# Shaping a minibinder interface with MT1877

The binder covers a surface of MT1877, an uncharacterized *Mycobacterium tuberculosis* protein, that spans several strands, a long loop and a helical region near the C terminus.

Target sequence: MGEVRVVGIRVEQPQNQPVLLLREANGDRYLPIWIGQSEAAAIALEQQGVEPPRPLTHDLIRDLIAALGHSLKEVRIVDLQEGTFYADLIFDRNIKVSARPSDSVAIALRVGVPIYVEEAVLAQAGLLIPDESDEEATTAVREDEVEKFKEFLDSVSPDDFKAT

Starting 76-residue minibinder: SPKKLSLEELKEKFGEIGFMIFHFLADTPEGQEARDRFYDDLVELSENQDSLSDDEYWRRLYRAYRRFFRELRRAQ

Backbone model:
């Protein structure tokens, strides 16, 4: 399981459905997830530091967690089945709540907790992006990177990125 | 080991994957030029693939992919 960071939201797709883009904190893979418009707006507002005059749904959830005397520790994107991603909200006292990744990320950003992704999910749907090292800017390529790239392309299916 | 991919297979594999990342990272004229160069590299690779060993094919494909993302990052 590896930590990821929110890169952003992209909405100019042929399907007109927003895409949440996550990146490994200590790796070279990106995870795109098709999400709903309201969840995308919630993520974008938090990333922009916009503070609405009244709490929106995900602000209310943050406030409710605190008012009930619990703490969110982290969120985890745990599974991908037939184009659907599954996430868990992980609280104190081993409390776990299943959620959509879109809602989990919107809540995680507001509370300020890490987001993790299971290795199996990244292996299935992660996009390999080459490292930015200056040494790798030359024409020379390392054979281990070529082998990782082959495995990446062999495992990729267009269906892994469909909206659900 | 994976066989060489046809141009149509490459376009299919990179279409949905690249579309999302390309649009996010390459939403500038310079980024669009980098994308166009990458697709030109795919065409050239496909035209020459019969003269390449499998190892040379995959090295060239990965080099084109790496160059593409290097150019995208620099266009940011």
């Amino acid at each position: 399981m590896g930590e990821v960071r929110v890169v952003g939201i992209r909405v100019e797709q042929p399907q007109n459905q927003p895409v949440l883009l996550l990146r490994e904190a200590n790796g070279d893979r990106y995870l795109p997830i098709w999400i709903g418009q309201s969840e995308a707006a919630a993520i974008a507002l938090e990333q922009q530091g916009v503070e609405p005059p009244r709490p929106l749904t995900h602000d209310l959830i943050r406030d409710l967690i605190a008012a009930l005397g619990h703490s969110l520790k982290e969120v985890r994107i745990v599974d991908l089945q037939e184009g659907t991603f599954y996430a868990d909200l992980i609280f104190d006292r081993n409390i776990k709540v299943s959620a959509r990744p879109s809602d989990s990320v919107a809540i995680a950003l507001r509370v300020g907790v890490p987001i993790y992704v299971e290795e199996a999910v990244l292996a299935q749907a992660g996009l390999l992006i080459p490292d930015e090292s200056d040494e790798e800017a030359t024409t020379a390529v390392r054979e281990d990177e070529v082998e990782k790239f082959k495995e990446f392309l062999d495992s990729v299916s267009p269906d892994d990125f469909k909206a659900t | 080991s994976p066989k060489k991919l046809s141009l149509e297979e490459l376009k299919e594999k990179f279409g949905e994957i690249g579309f999302m990342i390309f649009h996010f990272l390459a939403d500038t004229p310079e980024g669009q030029e980098a994308r166009d160069r990458f697709y030109d590299d795919l065409v050239e690779l496909s035209e020459n693939q019969d003269s390449l060993s499998d190892d040379e094919y995959w090295r060239r494909l990965y080099r084109a992919y790496r160059r593409f993302f290097r150019e995208l990052r620099r266009a940011q």

All structures and outcomes here are computed, not measured. Each variant is made from, and compared with, the best design so far, called the incumbent. Changes are always to the binder.

## 1. K13N

In helix 1, K13 hydrogen-bonds to the backbone of target L153 and V156. With the incumbent as the baseline, K13N lowers predicted affinity. Asparagine bonds to target S157 instead, probably being too short to reach lysine's partners.

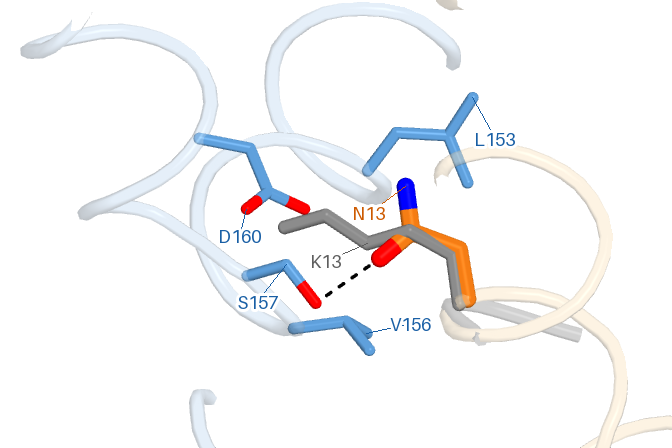
K13N near target L153, V156 and S157 (blue), with the old side chain gray, the new one orange and the old binder overlaid on the new pose. Dashes in these pictures mark polar contacts in a single prediction; the text goes by what most predictions agree on, which may be fewer bonds.

## 2. P2R, F24I, A26G

Loop residue P2 grazes target K150, F24 in helix 1 covers target G8, I9, R10 and L21, and loop residue A26 lacks a lasting contact. Predicted affinity shows a large improvement, and this variant becomes the incumbent. R2 forms salt bridges with target E147 and D154, I24 retains target L21, and G26 brushes target E12. Charge pairing plausibly helps, although no change is isolated.

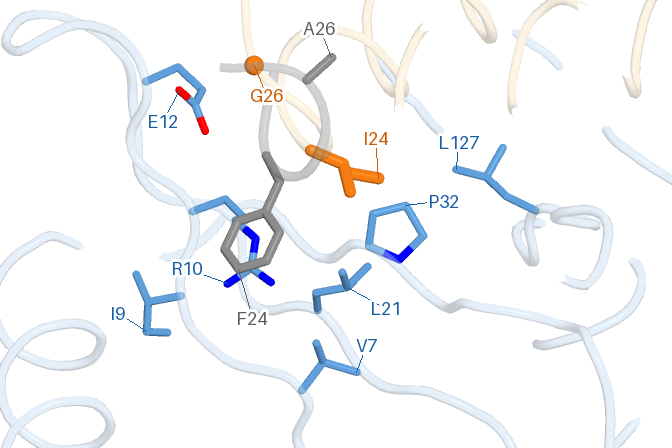
F24I and A26G near target R10, E12 and L21.

## 3. M20R, R63L, F69M

M20 in helix 1 lies against target V19, P32, W34, L127 and F161. In helix 3, R63 bonds to the target T139 backbone, and F69 touches target I129 and P130. Modelling suggests that these changes probably hinder recognition, so the incumbent stays. R20 pairs with target E12 but covers less nonpolar surface, L63 trades its hydrogen bond for contact with target V141, and M69 keeps both partners. Either trade could be costly.

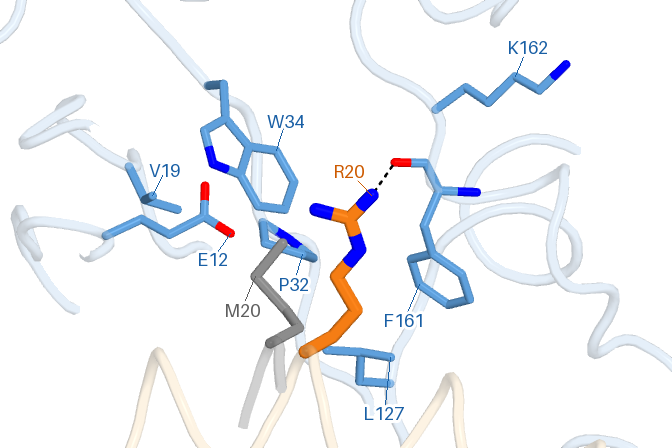
M20R near target E12, W34 and F161.

## 4. I24F, E33R, F69M

I24 contacts target R10 and L21, E33 in helix 2 has no stable partner, and F69 meets target I129 and P130. If these changes are applied, binding is expected to go down. F24 adds target V7, Y30 and I129, while R33 stays free and M69 keeps the same neighbours. The broader contacts do not explain the decline.

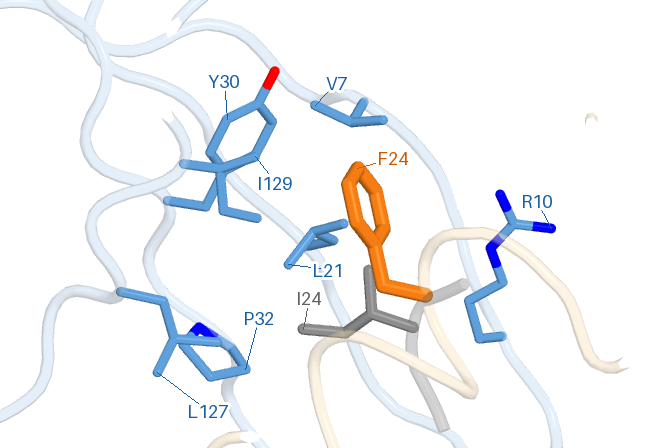
I24F near target V7, L21, Y30 and I129.

## 5. L25F

L25 in helix 1 makes no persistent target contact. When L25F is introduced, the modelled complex is essentially no different, and the incumbent stays. The ring reaches target I129, apparently adding too little to matter in this design.

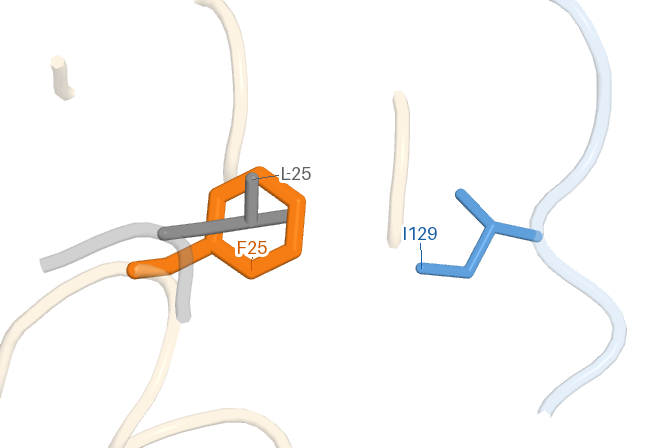
L25F beside target I129.

## 6. Y62W

Y62 in helix 3 nestles among target V141, E145, V146 and F149. Should Y62W be made, recognition is predicted to deteriorate. Tryptophan keeps these partners and adds target P130, but binder M20, I24 and R63 lose contacts. The larger ring may disturb the fit elsewhere.

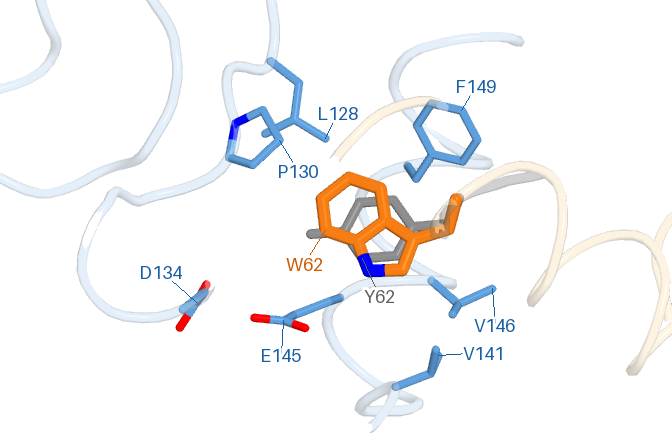
Y62W near target P130, V141, V146 and F149.

## 7. I17R, H23S, G26A

In helix 1, I17 touches target L127, F152 and F161, and H23 touches target N16, V19 and W34; G26 skims target E12. Relative to the incumbent, these changes lower computed affinity. The binder shifts, R17 bonds to target Q124 and T164, and S23 and A26 hold no partner. Lost nonpolar packing may contribute.

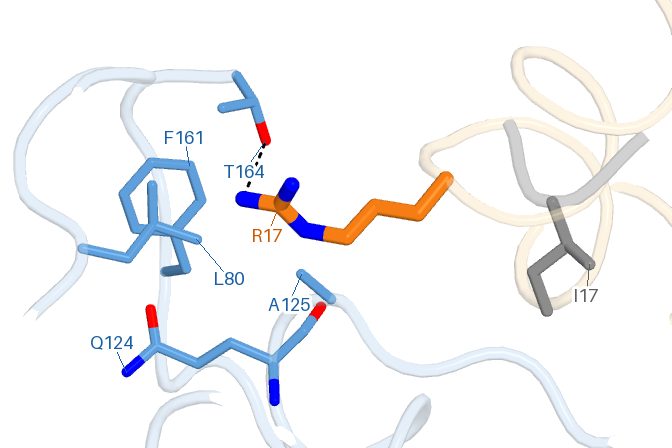
I17R near target Q124, F161 and T164, with the old binder overlaid on the new pose.

## 8. Y62N

Y62 spans target V141 in the loop and E145, V146 and F149 in the adjoining helix. The affinity prediction for Y62N is a large decline from the incumbent. The binder can no longer be placed reliably. Small, polar asparagine presumably cannot fill a site where tyrosine also fits better than tryptophan.

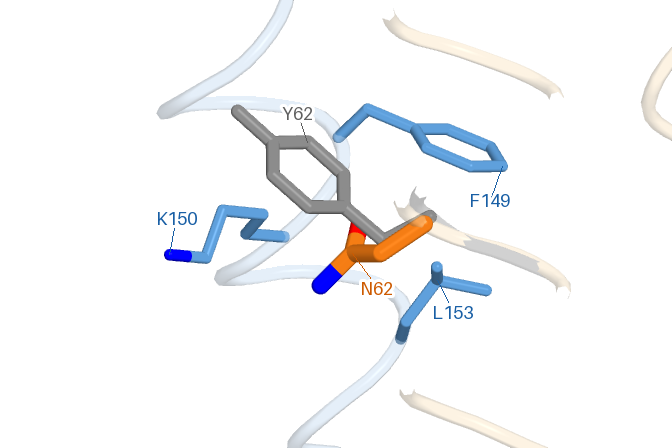
Y62N with target F149, K150 and L153, with the old binder overlaid on the new pose.

## 9. M20R, F22R, H23L

Along helix 1, M20 and H23 both touch target V19 and W34, while F22 only brushes target E12. Modelling suggests that these changes enhance recognition, and all are carried forward. R20 bonds to the backbone of target Q124 and G126 and pairs with target D160. L23 covers target P32, W34 and F161, and R22 stays free. Leucine may take over methionine's nonpolar role, freeing arginine for polar partners, though their effects cannot be separated.

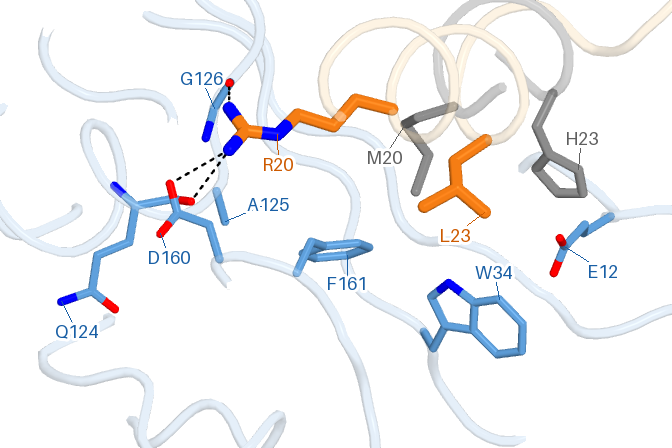
M20R and H23L near target W34, Q124, G126 and D160.

## 10. R2P, E12Q, I17A

R2 pairs with target E147, binder E12 in helix 1 grazes target P158, and I17 rests on target F152 and V156. If these changes are applied, predicted binding falls sharply. P2 touches target K150 without a salt bridge, Q12 disengages, and A17 scarcely reaches target L127 and F152. Lost charge pairing and lost bulk may both matter.

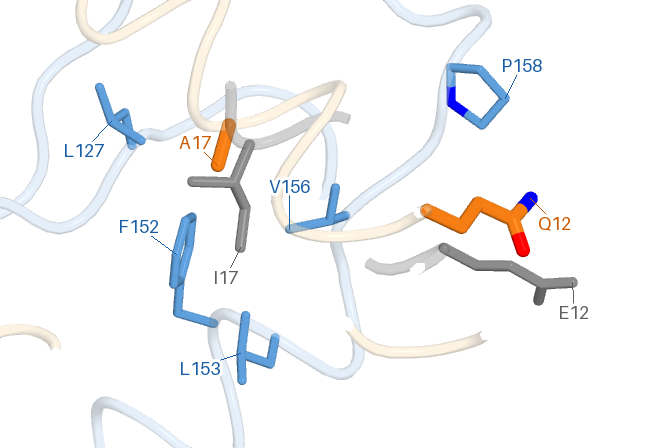
I17A and E12Q near target L127, F152 and P158.

## 11. R2A, I17R, F69M

R2 engages target E147, I17 meets target F152 and V156, and F69 covers target I129 and P130. When these changes are introduced, the modelled complex is slightly weaker. A2 loses the salt bridge, and M69 keeps its partners. R17 bonds to the backbone of target F152, L153 and V156, perhaps partly compensating.

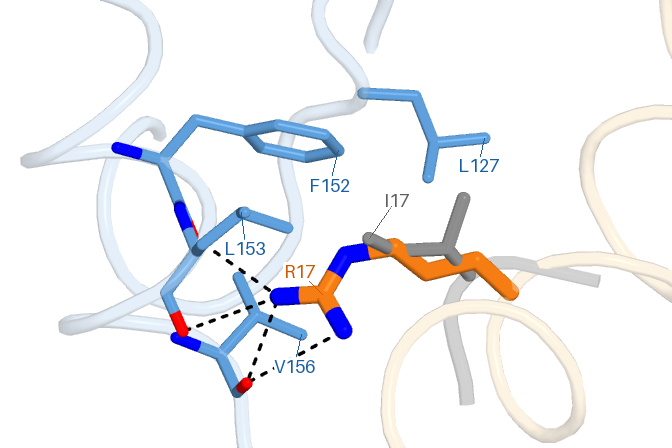
I17R near target F152, L153 and V156.

## 12. E16V, I21L, F69M

In helix 1, E16 touches target V156 and P158 and bonds to the target F161 backbone, while I21 meets target L127; F69 lies on target I129 and P130. Should these changes be made, predicted recognition continues about unaltered, so the incumbent stays. V16 swaps the hydrogen bond for packing, L21 adds target I129, and M69 retains its neighbours. Gains and losses may cancel.

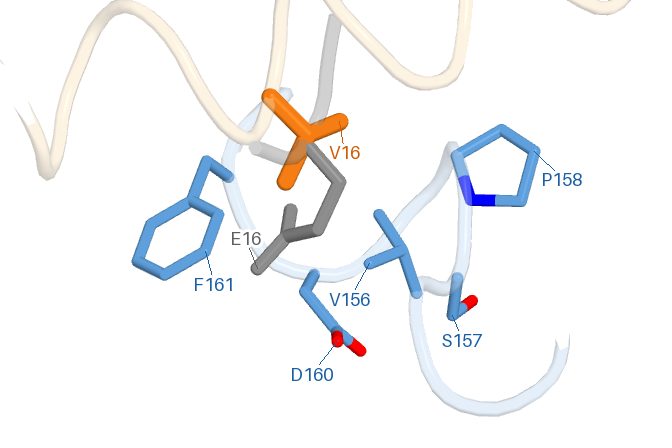
E16V near target V156, P158 and F161.

## 13. E16M, R63H, R70Y

E16 and R63 bond to the target backbone at F161 and T139, respectively, and R70 in helix 3 contacts target E135. Against the incumbent, these changes lower predicted affinity. M16 lies along target V156 to P158, H63 bonds to target A137 instead, and Y70 merely grazes that residue. Lost polar contacts may be responsible.

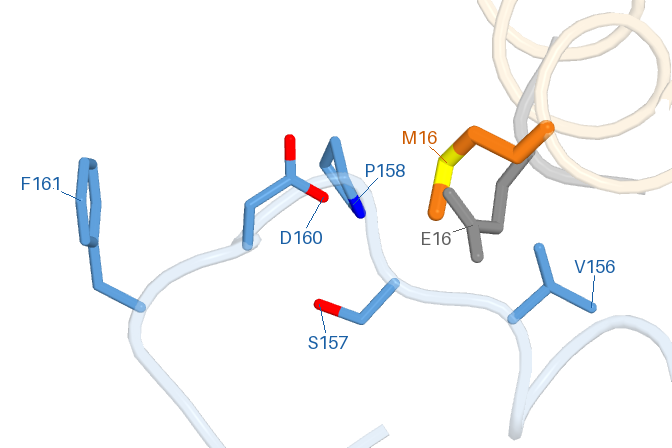
E16M near target V156, S157 and P158.

## 14. F19I, R66L, F69L

F19 in helix 1 touches target F161. In helix 3, R66 bonds to the backbone of target A137, T138 and A140, and F69 meets target I129 and P130. Computed affinity shows no clear departure from the incumbent, which is retained. I19 only skims target E12, L66 contacts target P130 and A137 without hydrogen bonds, and L69 keeps just target I129. The contacts do not explain this tolerance.

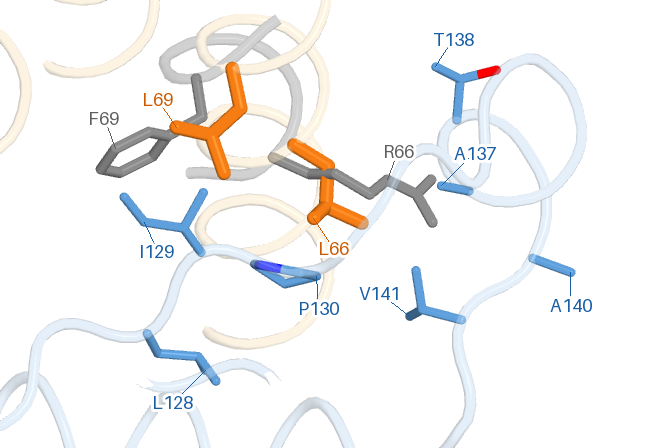
R66L and F69L near target I129, P130 and A137.

## 15. F69M

F69 rests against target loop residues I129 and P130. Modelling suggests that F69M enhances recognition, and it is carried forward. M69 keeps both partners, while binder I17 and L23 gain contacts. Flexible methionine may fit the loop better, a benefit perhaps masked earlier by accompanying changes.

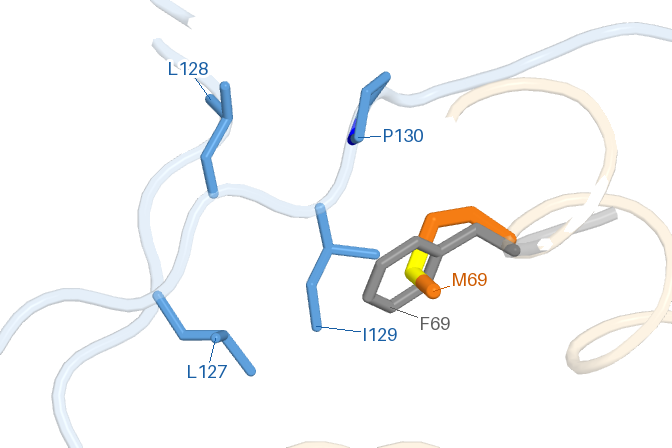
F69M near target I129 and P130.

## 16. L25F

L25 now touches target I129. If L25F is applied, binding is predicted to go up, and this variant becomes the incumbent. F25 keeps that contact, and binder R20 regains bonds to target Q124 and G126 that variant 15 lacks. Since the same change is neutral in variant 5, its benefit probably depends on the changes adopted in between.

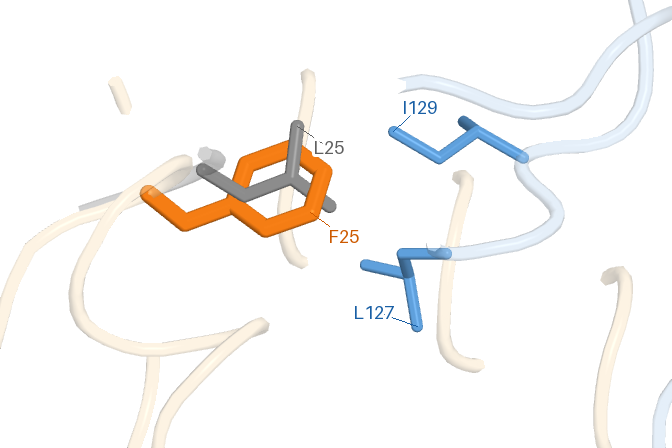
L25F near target L127 and I129, with the old binder overlaid on the new pose.

## The resulting design

The best design carries P2R, M20R, F22R, H23L, F24I, L25F, A26G and F69M. Its interface is confidently modelled, and its predicted binding is far better than the starting design's.

Final sequence: SRKKLSLEELKEKFGEIGFRIRLIFGDTPEGQEARDRFYDDLVELSENQDSLSDDEYWRRLYRAYRRFMRELRRAQ

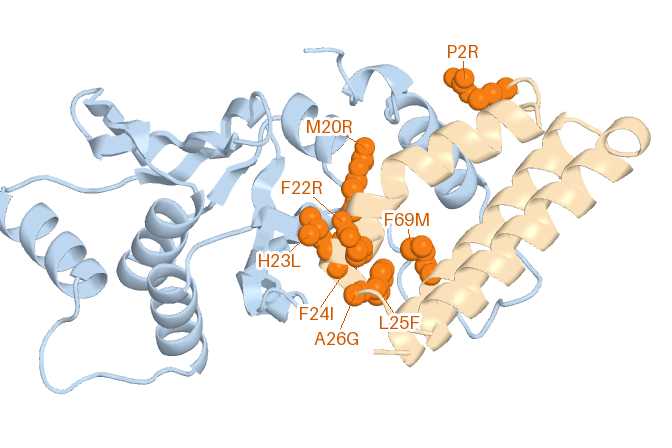
The final complex, with the target pale blue, the binder pale orange and side chains that differ from the start as orange spheres.

## What the predictions favor

On helix 3, the predictions favor tyrosine at 62, over both a larger ring and a small polar group. Binder F14, W58, L61 and Y65 join it around target F149, although they are untested. Against target I129, methionine at 69 and, in the later background, phenylalanine at 25 each have support from a single change. So does lysine at 13, which reaches the target backbone.

Combined changes point less firmly to arginine at 2 near the target's acidic residues, aliphatic side chains at 17, 23 and 24, and arginine at 20 when accompanied by R22 and L23. The predictions argue against asparagine at 13 and, more tentatively, against alanine or arginine at 17 or replacing E16, R63 and R70 together. Extra contacts alone do not ensure better predicted binding.